# A nanobody against a Maribacter GIY-YIG domain-containing protein

Target, the GIY-YIG domain-containing protein from Maribacter (possibly one domain of it): MNLTEELRHSIIERLQLTEKLAKKTNLELSDKEFLIERKELQQENSKKLESRIKSSFNNSEDGIVYTIELLDCNQYQEVKKHFENAKKEKKDGRKYSKVNTENIACKYLYVGSSKGKNLATRMRSHFGLGGKSVYSMHLFYSFPKDVDCKFKISLYKVDMPNQEKNPINLLELYEQELWNQCKPMFGKQSGLL

Starting nanobody, numbered sequentially like the target: QVQLQESGGGLVQAGGSLKLSCTASGLVSTIANMGWFRQIARKKREFVASISSVAGRTNYLDSVKGRFIISRDDAKNTLYLQMNSLKPEDTAVYYCAATRNLLGPGEVEAYRYWGQGTQVTVSS

All structures and binding effects here are computational predictions, with no experimental measurements behind them.

## CDR3 and the neighboring binder loops

The first mutant carried N101T in CDR3. In the starting design, which was the initial reference, binder N101 lay against target N26 and hydrogen-bonded to it and to the backbone of target L27. With threonine there, predicted affinity fell sharply. T101 still touched N26 but made neither hydrogen bond, probably because its shorter, β-branched side chain fitted poorly beside this target strand.

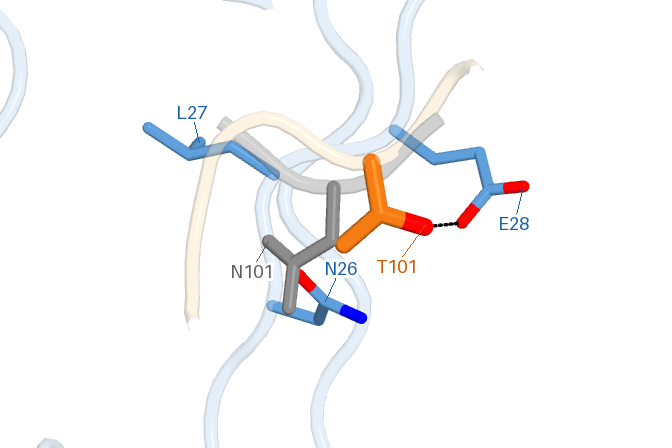
N101T beside target N26, L27 and E28, with the old side chain in gray, the new one in orange and target residues in blue. Each close-up shows one of several predicted models, with close polar atoms joined by dashes; the text follows the consensus of the predictions, so the two can differ.

The next mutant combined S29Q in CDR1, S53L and R57A in CDR2, and L102Y in CDR3. The first three residues had only grazed the target, whereas L102 had paired its backbone with target L27 and rested its side chain on target L27 and Y156. The predicted verdict was strongly destabilizing for binding. No reliable pose emerged. Tyrosine may have been too bulky for the leucine's place, but the four mutations could not be separated.

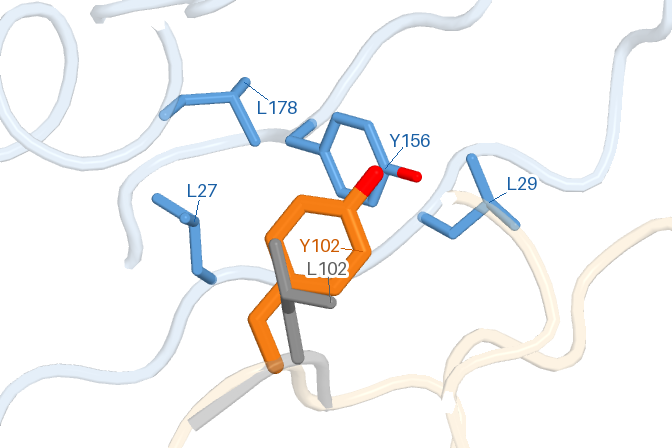
L102Y, laid onto the reference pose, with target L27, L29, Y156 and L178.

R57L replaced a CDR2 arginine that only brushed target Q181, on a helix. Predicted binding was preserved. Leucine sat more fully against Q181 without a clear benefit, suggesting that this contact mattered little, and the mutation was not carried forward.

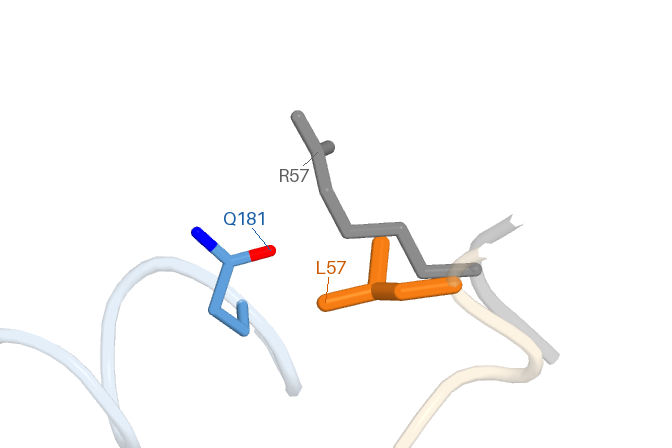
R57L next to target Q181.

S29P, S53N, N101H and L103I came together. The two serines had made only glancing contacts, N101 had supplied its hydrogen bonds to the target strand, and L103 had nestled against target N26, L27 and Y174. In the model, this set seemed to leave affinity far lower, and the binder could not be placed with confidence. Changing two residues that gripped the strand was a plausible cause, although proline could also have distorted CDR1.

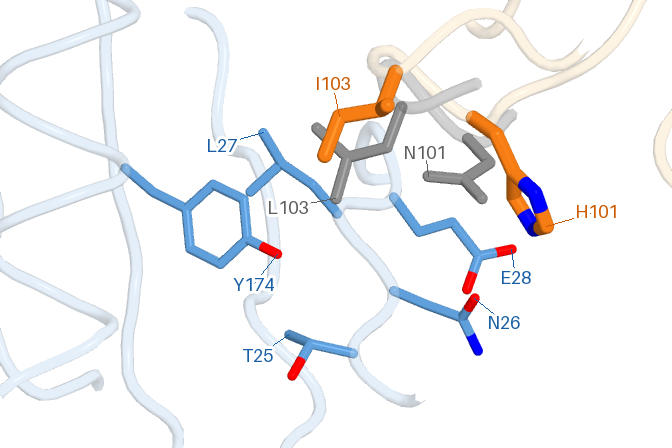
N101H and L103I with target T25, N26, L27, E28 and Y174.

Another mutant paired L103F with G106R, changing the leucine against target N26, L27 and Y174 and a CDR3 glycine with no persistent target contact. Against the reference, the predicted binding outcome was a large loss. There was no trustworthy pose to inspect. The aromatic ring may have crowded the leucine's site, or arginine may have disturbed the loop.

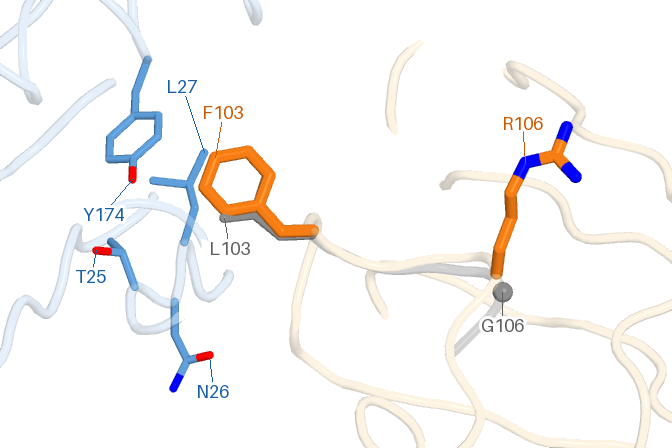
L103F and G106R with target T25, N26, L27 and Y174.

## The contacts along target N26 to D31

V28T, T30N, S53N and N101L spanned all three binder loops. V28 had made no lasting contact, T30 had leaned on target D31, S53 had skimmed target Y108 and Y156, and N101 had hydrogen-bonded to target N26 and L27. With these four mutations, predicted affinity rose, and the mutant became the reference.

T28 remained without a steady partner, but N30 added a hydrogen bond to the backbone of target D31, and the backbone of N53 bonded to target Y108. L101 gave up the asparagine's hydrogen bonds and lay across target N26 and E28. Elsewhere, binder R100 gained contact and a salt bridge with target E28, and binder R57 settled against target Q181. Better coverage of the strand and new polar contacts offered a likely explanation, though no single mutation could be credited.

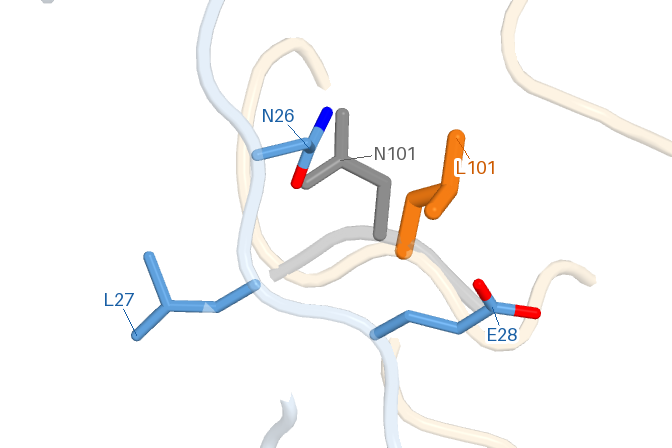
N101L alongside target N26, L27 and E28.

N30K and L102V followed. N30 had touched target D31 and bonded to its backbone, while L102 had made backbone hydrogen bonds to target N26 and L27 and side-chain contact with L27 and Y156. The pair was computed to be strongly destabilizing for binding. K30 stayed against D31 but lost the hydrogen bond. V102 kept the leucine's partners, yet binder L103 lost contact with target L27. Either the missing bond or a looser CDR3 fit could have been responsible.

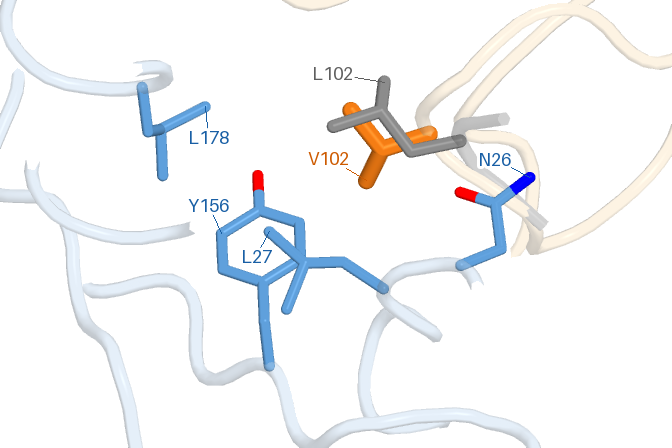
L102V with target N26, L27, Y156 and L178.

L103D altered only the leucine that lay against target N26, L27 and Y174 and bonded to N26 through its backbone. Predicted binding was greatly diminished, and no dependable pose was found. Aspartate probably failed because it put a short, charged group, which is costly to strip of water, against the nonpolar surfaces of L27 and Y174.

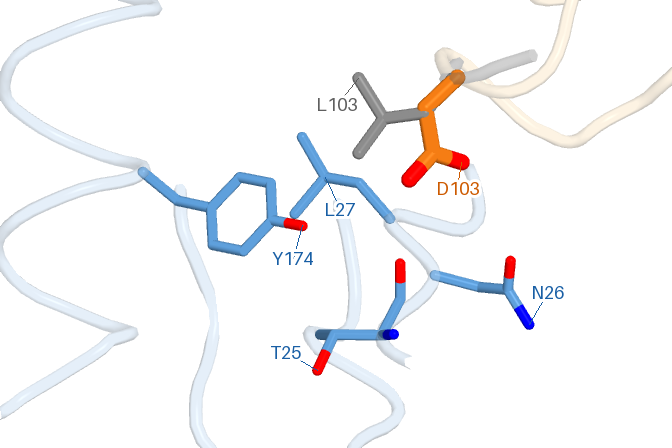
L103D with target T25, N26, L27 and Y174.

L101I exchanged the leucine lying across target N26 and E28 for its isomer. This appeared to leave predicted affinity much lower. I101 only skimmed target N26, L27 and E28. The backbones of binder L102 and L103 lost their hydrogen bonds to N26, and binder N30 lost its bond to target D31. Isoleucine, like threonine, branches right next to the backbone, so both results suggested that such branching hindered the loop's approach to the strand.

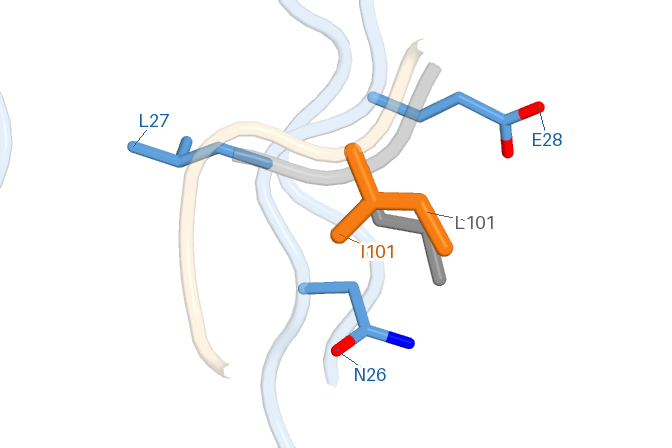
L101I beside target N26, L27 and E28.

N53H and L101E changed the CDR2 residue whose backbone bonded to target Y108 and the leucine on target N26 and E28. Compared with the reference, the computed outcome for binding was a heavy loss, with no credible placement of the binder. Glutamate could have been repelled by E28, although the larger histidine may have contributed too.

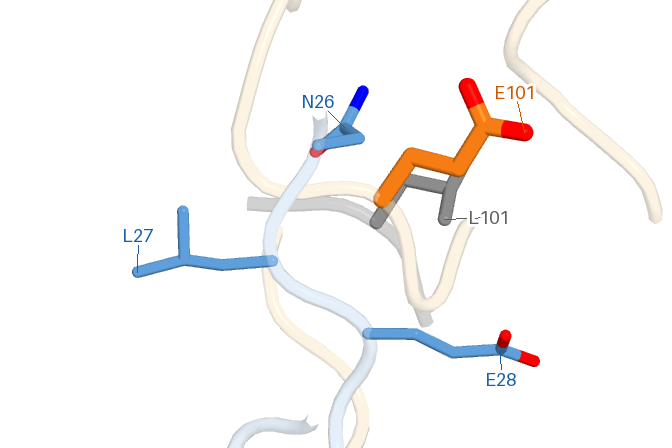
L101E, superposed on the reference pose, with target N26, L27 and E28.

## CDR2 and the target helix

I31M and A32D in CDR1 were combined with V54P and A55L in CDR2. I31 had grazed target L29 and A32 had rested on it. V54 had touched target L178 on the helix, and the backbone of A55 had bonded to target Y108. With this set, expected affinity dropped steeply, and the complex had no reliable pose. A charge against L29 and a proline reshaping CDR2 were both plausible causes, but neither was tested alone.

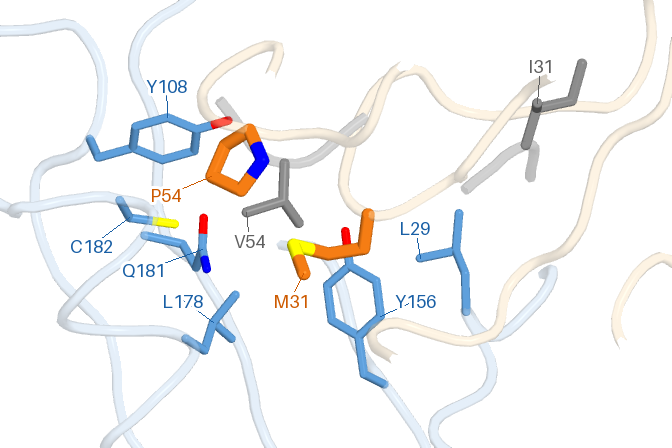
V54P and I31M with target L29, Y108, Y156, L178, Q181 and C182.

R57A removed most of the side chain that now rested on target Q181. The predicted verdict was neutral for binding, and the reference kept its arginine. Alanine hardly reached Q181. Together with the leucine result, this suggested that neither charge nor bulk at binder position 57 contributed much.

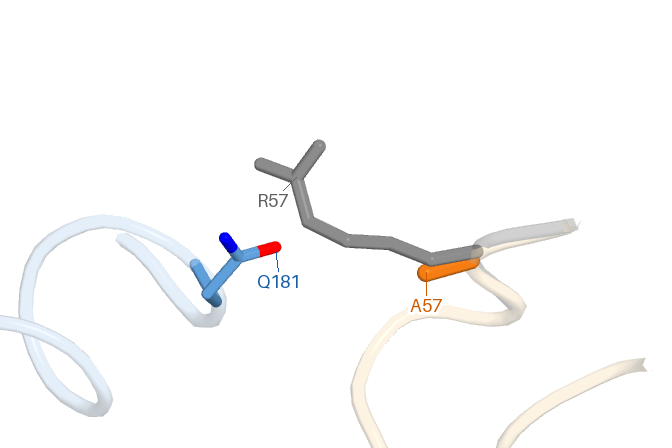
R57A next to target Q181.

## CDR1, CDR3 and the target's L27 to E33 stretch

S29T came with G106M. In the reference, binder S29 touched and hydrogen-bonded to target E33, while G106 had no regular partner. Predicted binding was enhanced, and both mutations entered the reference. T29 kept the contact with E33 without the hydrogen bond, and M106 made no steady contact. Binder R100 traded a salt bridge with target D31 for simple contact, and binder L102 lost its backbone bond to target N26. These contacts did not explain the gain.

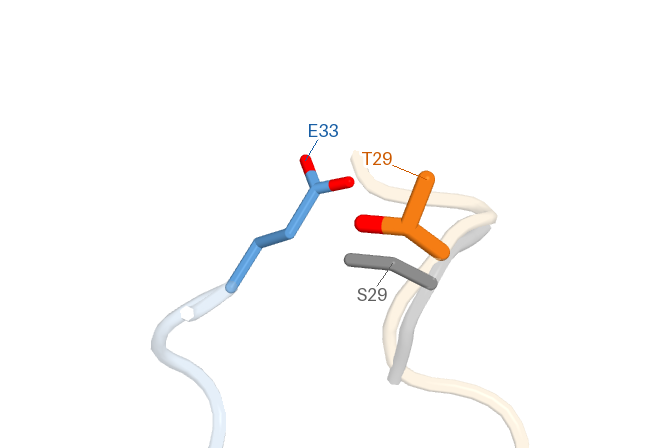
S29T beside target E33.

L102I changed only the residue that paired with the backbone of target L27 and lay against L27 and Y156. The swap seemed to leave modelled affinity far lower, and no convincing pose was obtained. Since hydrophobicity and size hardly changed, shape was the likely cause. A site fitted closely to leucine would also agree with the losses in the mutants containing valine or tyrosine here.

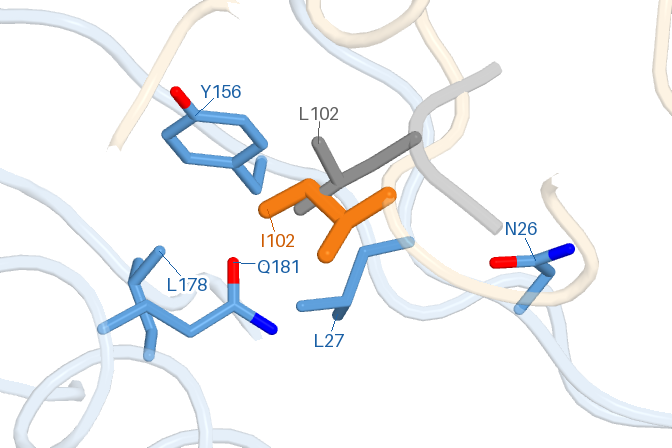
L102I with target N26, L27, Y156, L178 and Q181.

N30G and N53G removed two asparagine side chains. N30 had touched target D31 and bonded to its backbone. N53 had bonded to target Y156 and, through its own backbone, to target Y108. Relative to the reference, the predicted binding outcome was a large loss, and the pose was uncertain. Glycine could not supply the side-chain bonds and probably loosened both loops, though the share of each mutation was unknown.

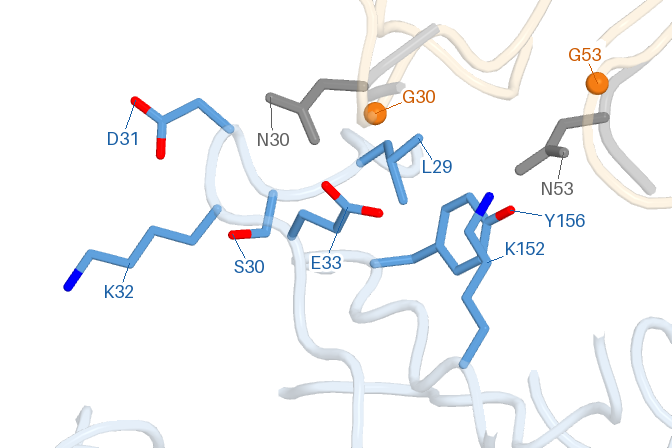
N30G and N53G, laid onto the reference pose, with target L29 through E33, K152 and Y156.

The next mutant carried T29K, A32R, L101R and L103I. T29 had touched target E33, A32 had sat on target L29, and the two leucines had covered target N26, L27, E28 and Y174 between them. With these mutations, computed affinity fell sharply, and the binder found no well-defined position. Any attraction to the nearby acidic residues was apparently outweighed, perhaps by long side chains crowding close contacts or by the altered branching at position 103.

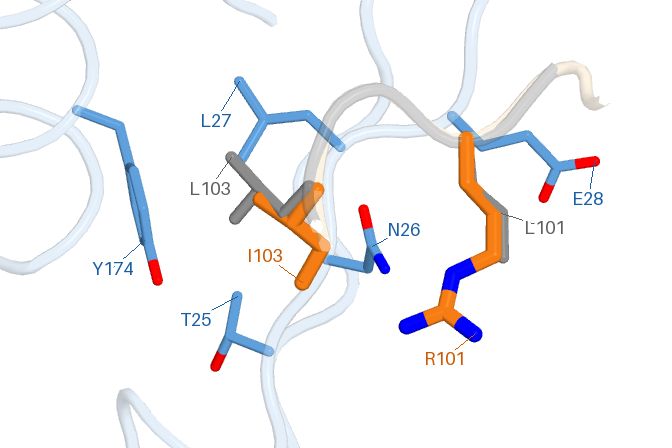
L103I and L101R, superposed on the reference pose, with target T25, N26, L27, E28 and Y174.

I31V trimmed one carbon from a CDR1 residue that only brushed target L29. It was predicted to stabilize binding and was carried into the reference. Valine touched L29 just as lightly, but binder T28 gained a hydrogen bond to the backbone of target D31, and binder L102 regained its backbone bond to target N26. Binder N30 left D31 and now met target L29 and S30. The benefit was probably indirect, with the smaller residue letting CDR1 settle differently.

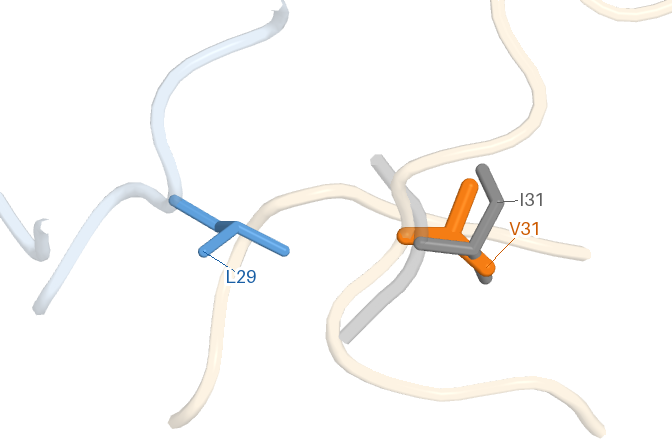
I31V beside target L29.

N30S, V31I, A32V and N53S were then made together. N30 had touched target L29 and bonded to the backbone of target S30. V31 had grazed L29, A32 had rested on it, and N53 had bonded to target Y108 and Y156. Predicted binding was greatly diminished.

Binder S30 touched target D31 without a hydrogen bond, I31 still grazed target L29, and V32 only skimmed target L29 and Y156. S53 kept the backbone bond to Y108 but lost the bond to Y156. Binder R100 gained a salt bridge to D31 while losing its side-on contact with L29, and binder T28 lost its bond to D31. Undoing I31V probably cost something, and the serines may have been too short to replace the asparagines.

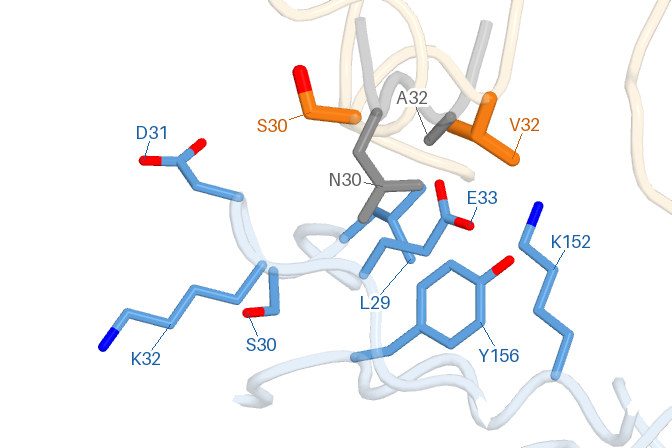
N30S and A32V with target L29 through E33, K152 and Y156.

## The complete interface

The best design carried V28T, S29T, T30N, I31V, S53N, N101L and G106M. Its interface was modelled with confidence, and its predicted binding was far better than that of the starting nanobody.

Its sequence: QVQLQESGGGLVQAGGSLKLSCTASGLTTNVANMGWFRQIARKKREFVASISNVAGRTNYLDSVKGRFIISRDDAKNTLYLQMNSLKPEDTAVYYCAATRLLLGPMEVEAYRYWGQGTQVTVSS

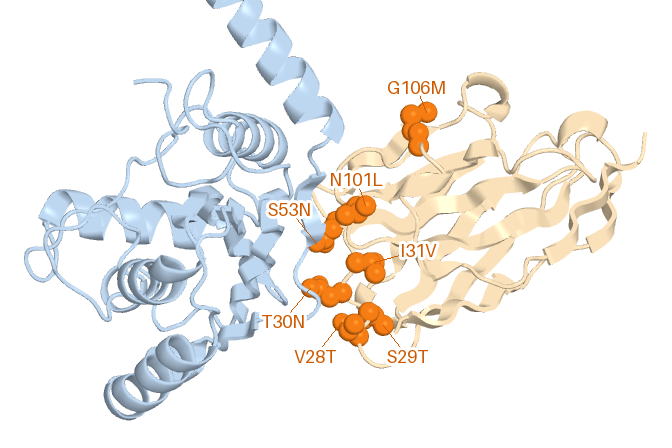
The whole final complex, with the target in pale blue, the binder in pale orange and side chains that differ from the start as orange spheres.

The predictions favored a CDR3 lying closely along target N26 to L29, with backbone hydrogen bonds from binder R100 to L29, from L102 to N26 and L27, and from L103 to N26. Leucine was the favored side chain at all three of positions 101 to 103, covering target N26 and E28, L27 and Y156, and N26, L27 and Y174, respectively. Single mutations argued against β-branching at 101 and 102 and against aspartate at 103. Aromatic residues also fared poorly there, but only in combinations.

In CDR1, the predictions favored valine over isoleucine at 31. The best design also had a small A32 against target L29, and polar T28 and N30 bonding to the backbone of target D31 and S30. In CDR2, N53 bonded to target Y156, the backbones of N53 and A55 bonded to target Y108, and V54 covered target L178. Support for these other choices came from combined mutations or contacts alone, whereas position 57 accepted both leucine and alanine. Overall, the predictions favored keeping the three leucines and the short hydrogen-bonding side chains around them, and avoiding added charge or bulk at the close contacts, even near the target's acidic residues.